Antibody substitutions at a surface of RsxB

The target is the bacterial electron transport complex subunit RsxB: MSRKNKGKNKVTVYPDWCKGCGICVEFCPGKVLGLSLEGKAVVEREEDCIRCGFCELHCPDFAIVVSDKEPMENGLSEKDAETAPPKKKAGKGA

The starting binder is an antibody Fv: VH: QVQLQQSGPRLVRPSQTLSLTCAISGDSVNKDFTIWSWIRQSPSRGLEWLGRTYYFYYWSNKYAVSVESRITVNPDTSRNQFTLQLNSVTPEDTALYYCARQHVDYSSGFAFDYWGQGTLVTVSS VL: QSALTQPASVSGSPGQSITISCTGTSSDVRGLKYVHWYQQHPDKAPKVLLYEVSKRASGVSSRFSGSKSGNTASLTISGLQAEDQADYHCQSRGRNNLLVFGGGTKLTVL

Here is the predicted structure of the unmutated complex.
């Protein structure tokens, strides 16, 4: 499990994939995620993410990725993250 | 197998507090990714979700807007149960009350997969 | 009234197919999300029938199927049997991720 680490996480939702099940919003410990008017997951409080892993693991639509936030002095923009493919659901042991 | 067993009074006077208990067997009230809800049913309103509790890093409670000023849902890990308290009841609170579980798994998604037997509560003088 | 609209009643004869609709009728449920369906026999608690629109819960007959188009989900029962006489409820999520049930549909078999 990821270590709790507020302020160090980039949370990305791919709205075209999200079908609005609401699971990620329900369980988010930091209340990072909310629902838009169209009922899709949106990032509301990115700075409060503790990287618990729940939303990535349990999104049935593979619509959410949590990554390391770029240092502010590096100059990389959020635009580069928009082209990344969604994370695929990992297999699990029984 | 998971079973939800309800208990509590079936008749409550107006202005009093309705209290119901849902005892859990075959599962734990603090199980990760598991939500414990109260739902009621009346002929005029159908099924109505009232509120829920769950544990994930901390206990989280959420209530329907229509009752949020009067409702409390409390987990009790030592007795493996959760309770409903609804204050200041009126005859409009007469309904069949259910407790129910939601759990993330492959066999039922995040639907209400286990329900208590139901308790018909009448609010009347 | 509920933000999810179901017909109050539907009837059919044994062996026929029937369909029960569930339509999001408020801005809170526009674009209808994942829908779950519950079957409730008289004096019994509801039991999950379909989840995530079309997936059958464990032990549910293939005679029950689900679909969604636009803002309407549908439950279809083929080969109708007397035991299918029950109330049917749809459920989704609305504003602020609150849970919303449809008003329920009473299915009468002949």
């Amino acid at each position: 499990m990821s270590r709790k680490n507020k302020g160090k996480n980039k949370v990305t939702v791919y709205p075209d994939w999200c079908k609005g099940c609401g699971i990620c919003v329900e369980f988010c410990p930091g209340k990072v995620l909310g629902l838009s008017l169209e009922g899709k997951a949106v990032v509301e409080r990115e700075e409060d993410c503790i990287r618990c892993g729940f939303c990535e693991l349990h999104c049935p639509d593979f619509a959410i990725v949590v990554s390391d936030k770029e240092p502010m002095e590096n100059g990389l923009s959020e635009k580069d993250a928009e082209t990344a493919p969604p994370k695929k659901k990992a297999g699990k042991g029984a | 197998q998971v079973q939800l067993q309800q208990s509590g009074p079936r008749l409550v006077r107006p202005s009093q507090t309705l209290s119901l208990t849902c005892a859990i067997s075959g599962d734990s009230v603090n199980k990760d990714f598991t939500i414990w809800s109260w739902i009621r049913q009346s002929p005029s309103r159908g099924l109505e979700w009232l509120g829920r509790t769950y544990y994930f890093y901390y206990w989280s409670n959420k209530y329907a807007v229509s009752v949020e000023s009067r409702i409390t849902v409390n987990p009790d890990t030592s007795r493996n149960q959760f309770t409903l308290q609804l204050n200041s009841v009126t005859p409009e609170d007469t309904a069949l009350y259910y407790c129910a579980r939601q759990h993330v798994d492959y066999s039922s998604g995040f639907a209400f997969d286990y329900w208590g037997q139901g308790t018909l509560v009448t609010v009347s003088s | 009234q509920s933000a999810l609209t179901q017909p109050a009643s539907v009837s059919g004869s044994p062996g026929q197919s029937i369909t029960i609709s569930c339509t999001g009728t408020s801005s809170d449920v526009r674009g209808l999300k994942y829908v779950h369906w519950y079957q409730q026999h008289p004096d019994k608690a509801p039991k999950v029938l379909l989840y995530e629109v079309s997936k059958r819960a464990s032990g549910v007959s293939s005679r029950f199927s689900g679909s969604k188009s636009g803002n309407t989900a549908s439950l279809t029962i083929s080969g109708l049997q007397a035991e299918d006489q029950a109330d049917y409820h749809c459920q989704s999520r609305g504003r602020n991720n609150l849970l919303v049930f449809g008003g329920g549909t009473k299915l009468t078999v002949l």

The site includes helical target residues, among them I23, E26, F27, F54 and H58, and loop residues such as K19 to G22, P29, I50, C52 and C59 to D61. Much of it is nonpolar, but E26 and D61 are acidic, and the backbone offers hydrogen-bonding partners.

At the start, heavy-chain CDR-H2 lays aromatic side chains over target F27, P29 and their neighbors, while heavy-chain R52 and light-chain R93 form salt bridges with target E26. Heavy-chain CDR-H3 reaches target I23, F27 and H58, and the light chain covers target K19 to G22 and D61.

Residues are numbered sequentially along each chain, without an antibody numbering scheme. Every structure and outcome here comes from computation, with nothing measured. Each design is made from and compared with the parent, meaning the best design so far.

The first design, heavy-chain Y54→L in CDR-H2, ranks better and becomes the parent. The tyrosine rests against target E26 and F27 and hydrogen-bonds to the E26 backbone. Leucine keeps only the F27 contact, while light-chain R93 now packs against target E26. The hydrogen bond appears dispensable, and a smaller nonpolar side chain may fit more comfortably beside the target's ring.

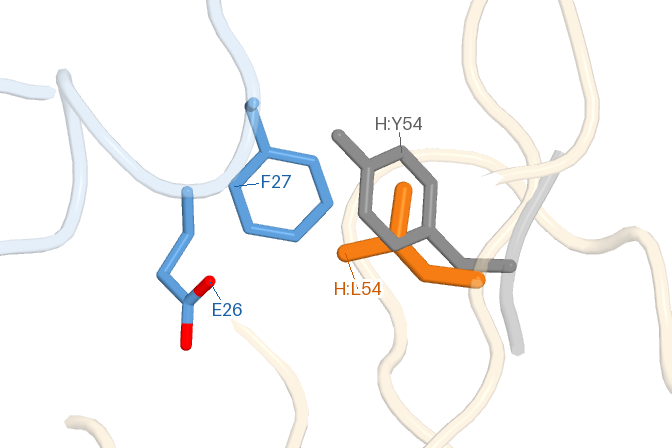
Heavy-chain Y54→L beside target E26 and F27, with the old side chain gray, the new one orange and target residues blue. In every panel, a dashed line is a polar contact in that particular model; a bond that most other predictions lack is treated as absent in the text.

Heavy-chain F56→V, in the same loop, ranks far worse. Phenylalanine spans a nonpolar patch formed by target F27, P29, C52 and F54. With valine, the calculation cannot place the antibody reliably, so there are no new contacts to interpret. A short, branched side chain probably cannot cover what the ring covers.

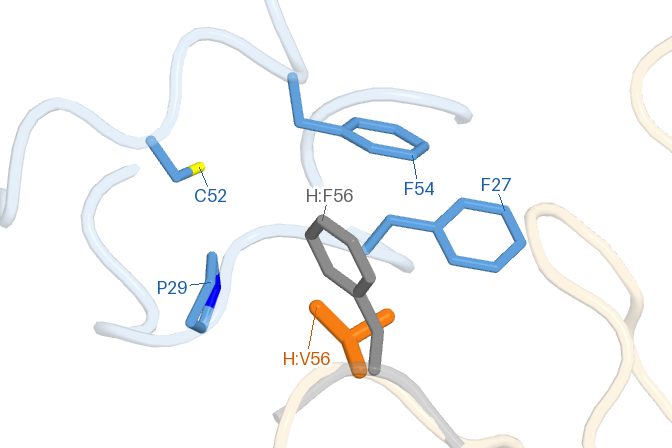
Heavy-chain F56→V with target F27, P29, C52 and F54.

With heavy-chain Y57→D, predicted binding is sharply reduced. The tyrosine lies against target P29, I50 and C52, whereas the aspartate design yields no trustworthy arrangement of the complex. The likely cost is both the loss of a broad ring and the arrival of a charge beside nonpolar groups.

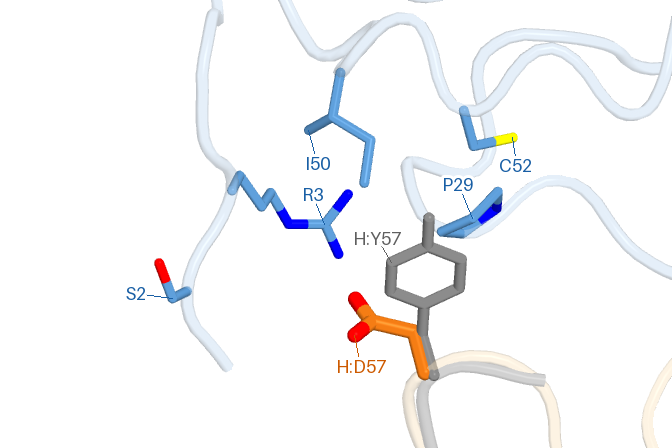
Heavy-chain Y57→D with target S2, R3, P29, I50 and C52.

Light-chain R93→H, in CDR-L3, is disfavored by the calculation. Arginine hydrogen-bonds to the backbone of target C21 and lies along target E26, forming a salt bridge. Histidine merely rests against C21. Light-chain N97 picks up a hydrogen bond to target E26, but this apparently does not make up for a shorter, mostly neutral side chain.

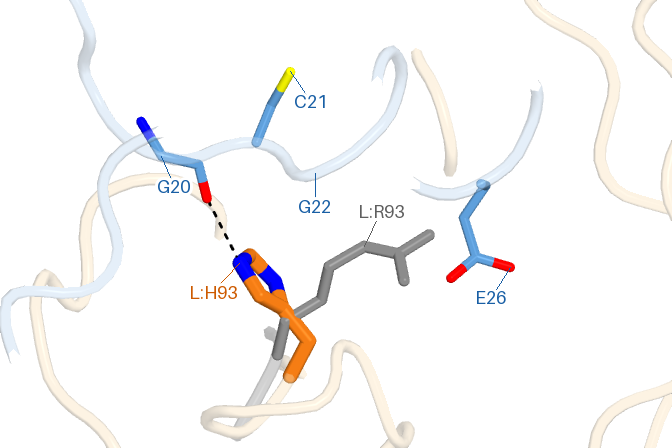
Light-chain R93→H with target G20, C21, G22 and E26.

The design carrying heavy-chain R52→S in CDR-H2 ranks far worse. The parent's arginine pairs with target E26, and with serine no dependable binding position emerges. Serine has neither the charge nor the length for that salt bridge, which suggests that the pairing helps anchor the antibody, even when light-chain R93 is available to the same glutamate.

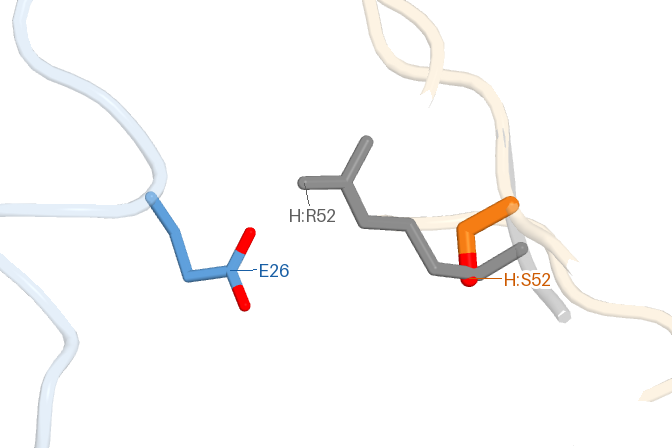
Heavy-chain R52→S with target E26.

Heavy-chain Y57→Q reduces predicted binding. Glutamine stays in contact with target P29 but gives up target I50 and C52. The penalty is milder than with aspartate, plausibly because a neutral amide is easier to accommodate here than a charge. It still seems a poor replacement for the flat face of a ring.

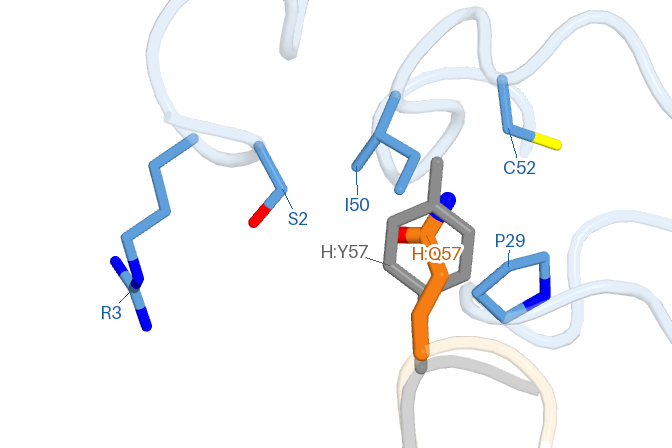
Heavy-chain Y57→Q with target S2, R3, P29, I50 and C52.

After heavy-chain T34→I in CDR-H1, predicted binding is essentially unchanged, and the substitution is not kept. Threonine and isoleucine both only graze target F27. Elsewhere, light-chain Y34 loses its packing against target D61. Added hydrophobicity probably buys little at a position so marginally involved with the target.

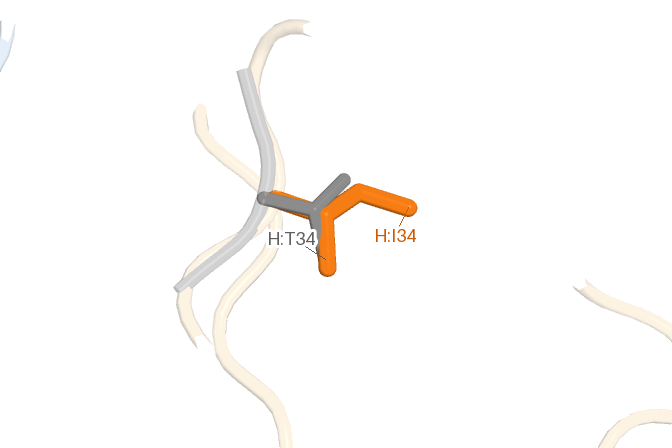
Heavy-chain T34→I, with no target residue near enough to be drawn.

Light-chain R93→M ranks worse than the parent. Methionine only brushes target C21, losing the arginine's hydrogen bond to that backbone along with its packing and salt bridge at target E26. Light-chain N97 again gains a hydrogen bond to target E26. Since methionine is also long and flexible, the result points to the arginine's charged, hydrogen-bonding tip as the useful part.

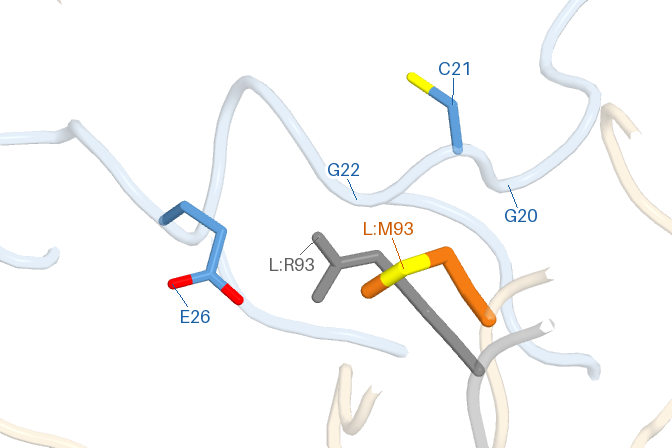
Light-chain R93→M with target G20, C21, G22 and E26.

Heavy-chain Q102→R, in CDR-H3, is favored by the calculation and joins heavy-chain L54 in the new parent. Glutamine has no consistent contact with the target, while arginine forms a salt bridge with target E26. Light-chain R93 changes partners as well: it leaves target E26 and the C21 backbone, hydrogen-bonds to the backbones of target G20 and G39, and settles against target L35. The gain may come from the new charge pair, from this rearrangement, or from both.

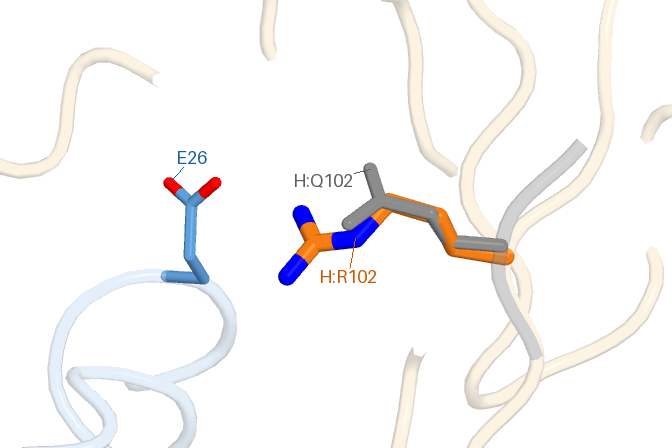
Heavy-chain Q102→R with target E26.

Light-chain E52→I, in CDR-L2, ranks about level with this parent and is not carried forward. Glutamate sits just within reach of target P60, and isoleucine makes no persistent target contact. Heavy-chain V104 gains contact with target I23, and heavy-chain F110 with target C21 and P60, so additional contacts do not by themselves guarantee a better rank.

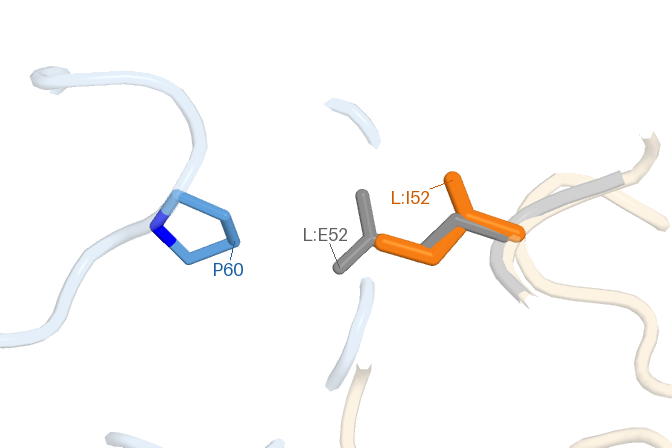
Light-chain E52→I with target P60.

Light-chain R93→H, now made alongside heavy-chain R102, ranks worse. This time the losses are the hydrogen bonds to the backbones of target G20 and G39 and the close fit against target L35, with histidine only skimming target C21 and L35. Arginine is thus preferred in both of its arrangements, probably because it can carry hydrogen-bond donors farther from the loop.

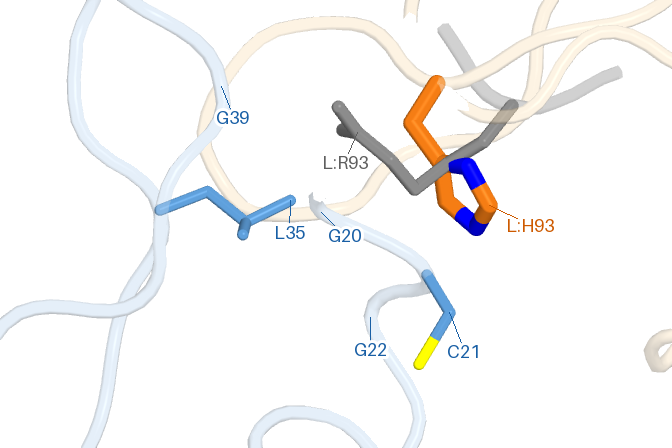
Light-chain R93→H with target G20, C21, G22, L35 and G39.

Predicted binding is improved by light-chain E52→M, and this design becomes the parent. Like glutamate, methionine makes only glancing contact with target P60. The gains lie in CDR-H3, where heavy-chain V104 meets target I23 and heavy-chain F110 meets target P60. Yet isoleucine also removes the negative charge and brings those same contacts without ranking better, so the contacts do not explain methionine's advantage.

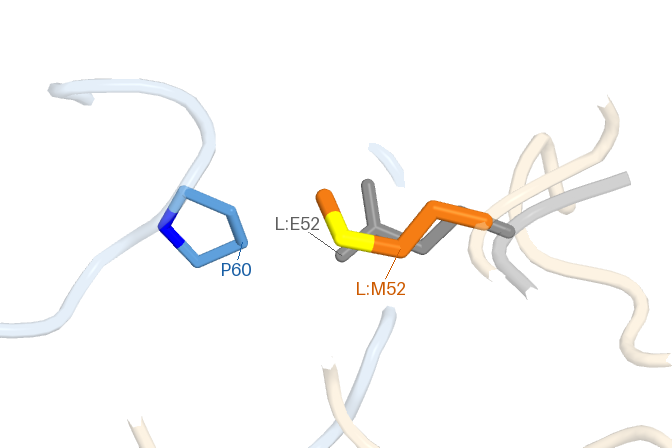
Light-chain E52→M with target P60.

The calculation disfavors heavy-chain V104→Y in CDR-H3. Valine nestles among target I23, F27 and H58, whereas tyrosine retains only H58, although light-chain M52 now presses against target P60. The larger side chain engages less of the site, suggesting that the space suits a compact group and cannot take the ring in the same way.

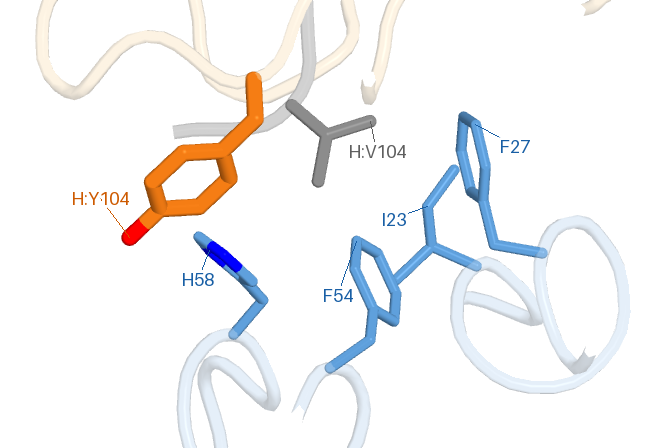
Heavy-chain V104→Y with target I23, F27, F54 and H58.

Heavy-chain R102→K leaves predicted binding about the same, so the parent keeps arginine. In this parent, the arginine only lightly touches target I23 and E26, and its earlier salt bridge is no longer evident. Lysine has no stable target contact, while light-chain M52 sits more closely against target P60. A positive charge near target E26 may be enough here, without a fixed pairing, though these designs do not prove it.

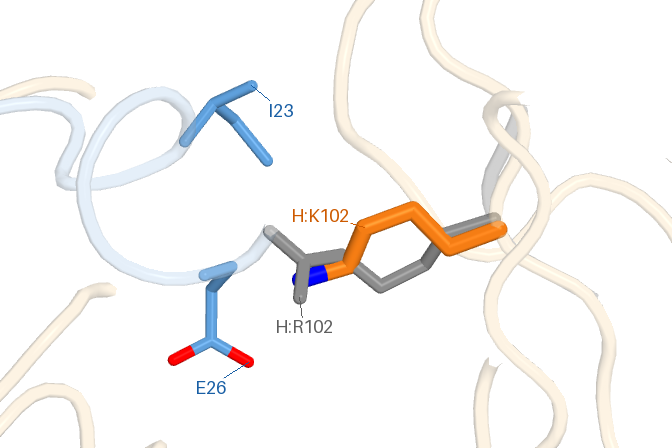
Heavy-chain R102→K with target I23 and E26.

Heavy-chain F56→V, repeated on the current parent, is strongly disfavored. Here the new contacts can be read: valine holds on to target F27 but loses target P29, C52 and F54. This supports the idea that the ring's breadth matters, and the substitutions adopted elsewhere do not compensate for its loss.

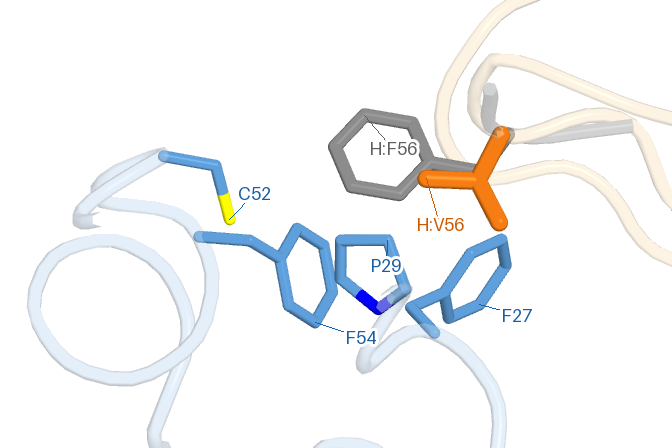
Heavy-chain F56→V with target F27, P29, C52 and F54.

With heavy-chain Y57→N, the design ranks worse. The parent's tyrosine touches target M1 as well as P29, I50 and C52, and asparagine keeps only P29. Aspartate, glutamine and asparagine all fall short at this position, consistent with a surface that prefers a large aromatic side chain to a smaller polar one.

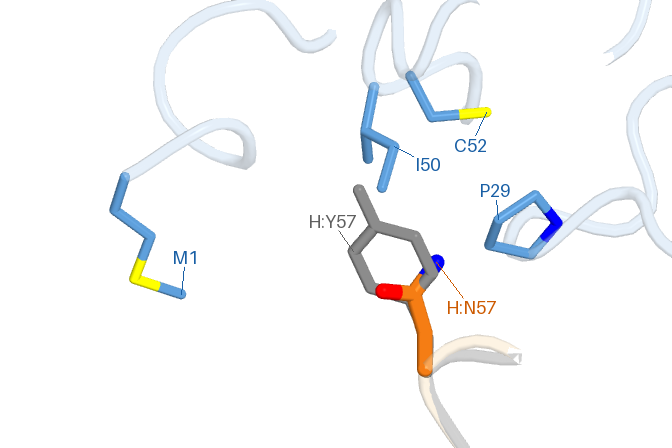
Heavy-chain Y57→N with target M1, P29, I50 and C52.

Predicted binding is reduced by light-chain Y34→L in CDR-L1. Tyrosine lies against target K19, C21 and D61 and hydrogen-bonds to D61. Leucine preserves the K19 and C21 contacts but loses D61 entirely, while light-chain M52 gains packing against target P60. The missing reach and hydroxyl group are the likely cost. The same exchange is favored at heavy-chain position 54, so the worth of a tyrosine depends on its surroundings.

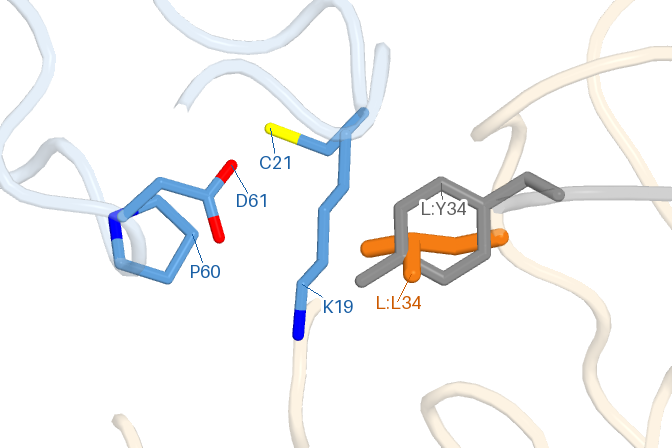
Light-chain Y34→L with target K19, C21, P60 and D61.

The best design overall carries heavy-chain Y54→L, heavy-chain Q102→R and light-chain E52→M. It ranks far better than the starting antibody, and its interface is predicted with confidence.

Its sequence is: VH: QVQLQQSGPRLVRPSQTLSLTCAISGDSVNKDFTIWSWIRQSPSRGLEWLGRTLYFYYWSNKYAVSVESRITVNPDTSRNQFTLQLNSVTPEDTALYYCARRHVDYSSGFAFDYWGQGTLVTVSS VL: QSALTQPASVSGSPGQSITISCTGTSSDVRGLKYVHWYQQHPDKAPKVLLYMVSKRASGVSSRFSGSKSGNTASLTISGLQAEDQADYHCQSRGRNNLLVFGGGTKLTVL

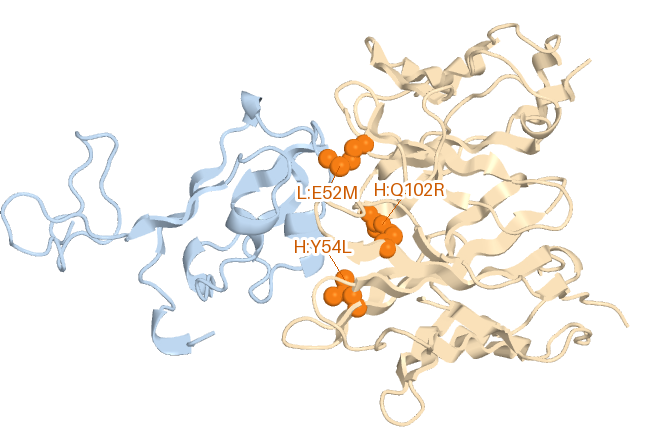
The whole final complex, with the target pale blue, the binder pale orange and the side chains that differ from the start as orange spheres.

Against this target, the predictions favor broad aromatic side chains over the nonpolar patch around target F27, P29, I50, C52 and F54. Heavy-chain F56 and Y57 supply that cover, with heavy-chain Y58 hydrogen-bonding to the backbone of target P29. Nearby they favor more compact nonpolar residues: leucine at heavy-chain position 54 and valine at heavy-chain position 104 both rank above tyrosine.

Around target E26, the predictions favor positive charge, with heavy-chain R52 making the salt bridge and either arginine or lysine at heavy-chain position 102. They also favor long-reaching hydrogen-bond donors, namely light-chain R93 for the backbones of target G20 and G39, and light-chain Y34 for target D61. Methionine is preferred at light-chain position 52, for reasons that remain unclear. Heavy-chain F33, I35, Y58, Y106 and F110 and light-chain N97 all take part in the modelled interface, but no substitution tests what they need.

The changes the predictions most disfavor are shrinking heavy-chain F56 to valine, putting an acid at heavy-chain position 57, and replacing heavy-chain R52 with serine. They also argue against neutral amides at heavy-chain position 57, a bulky ring at heavy-chain position 104, and giving up the polar tips of light-chain R93 and Y34.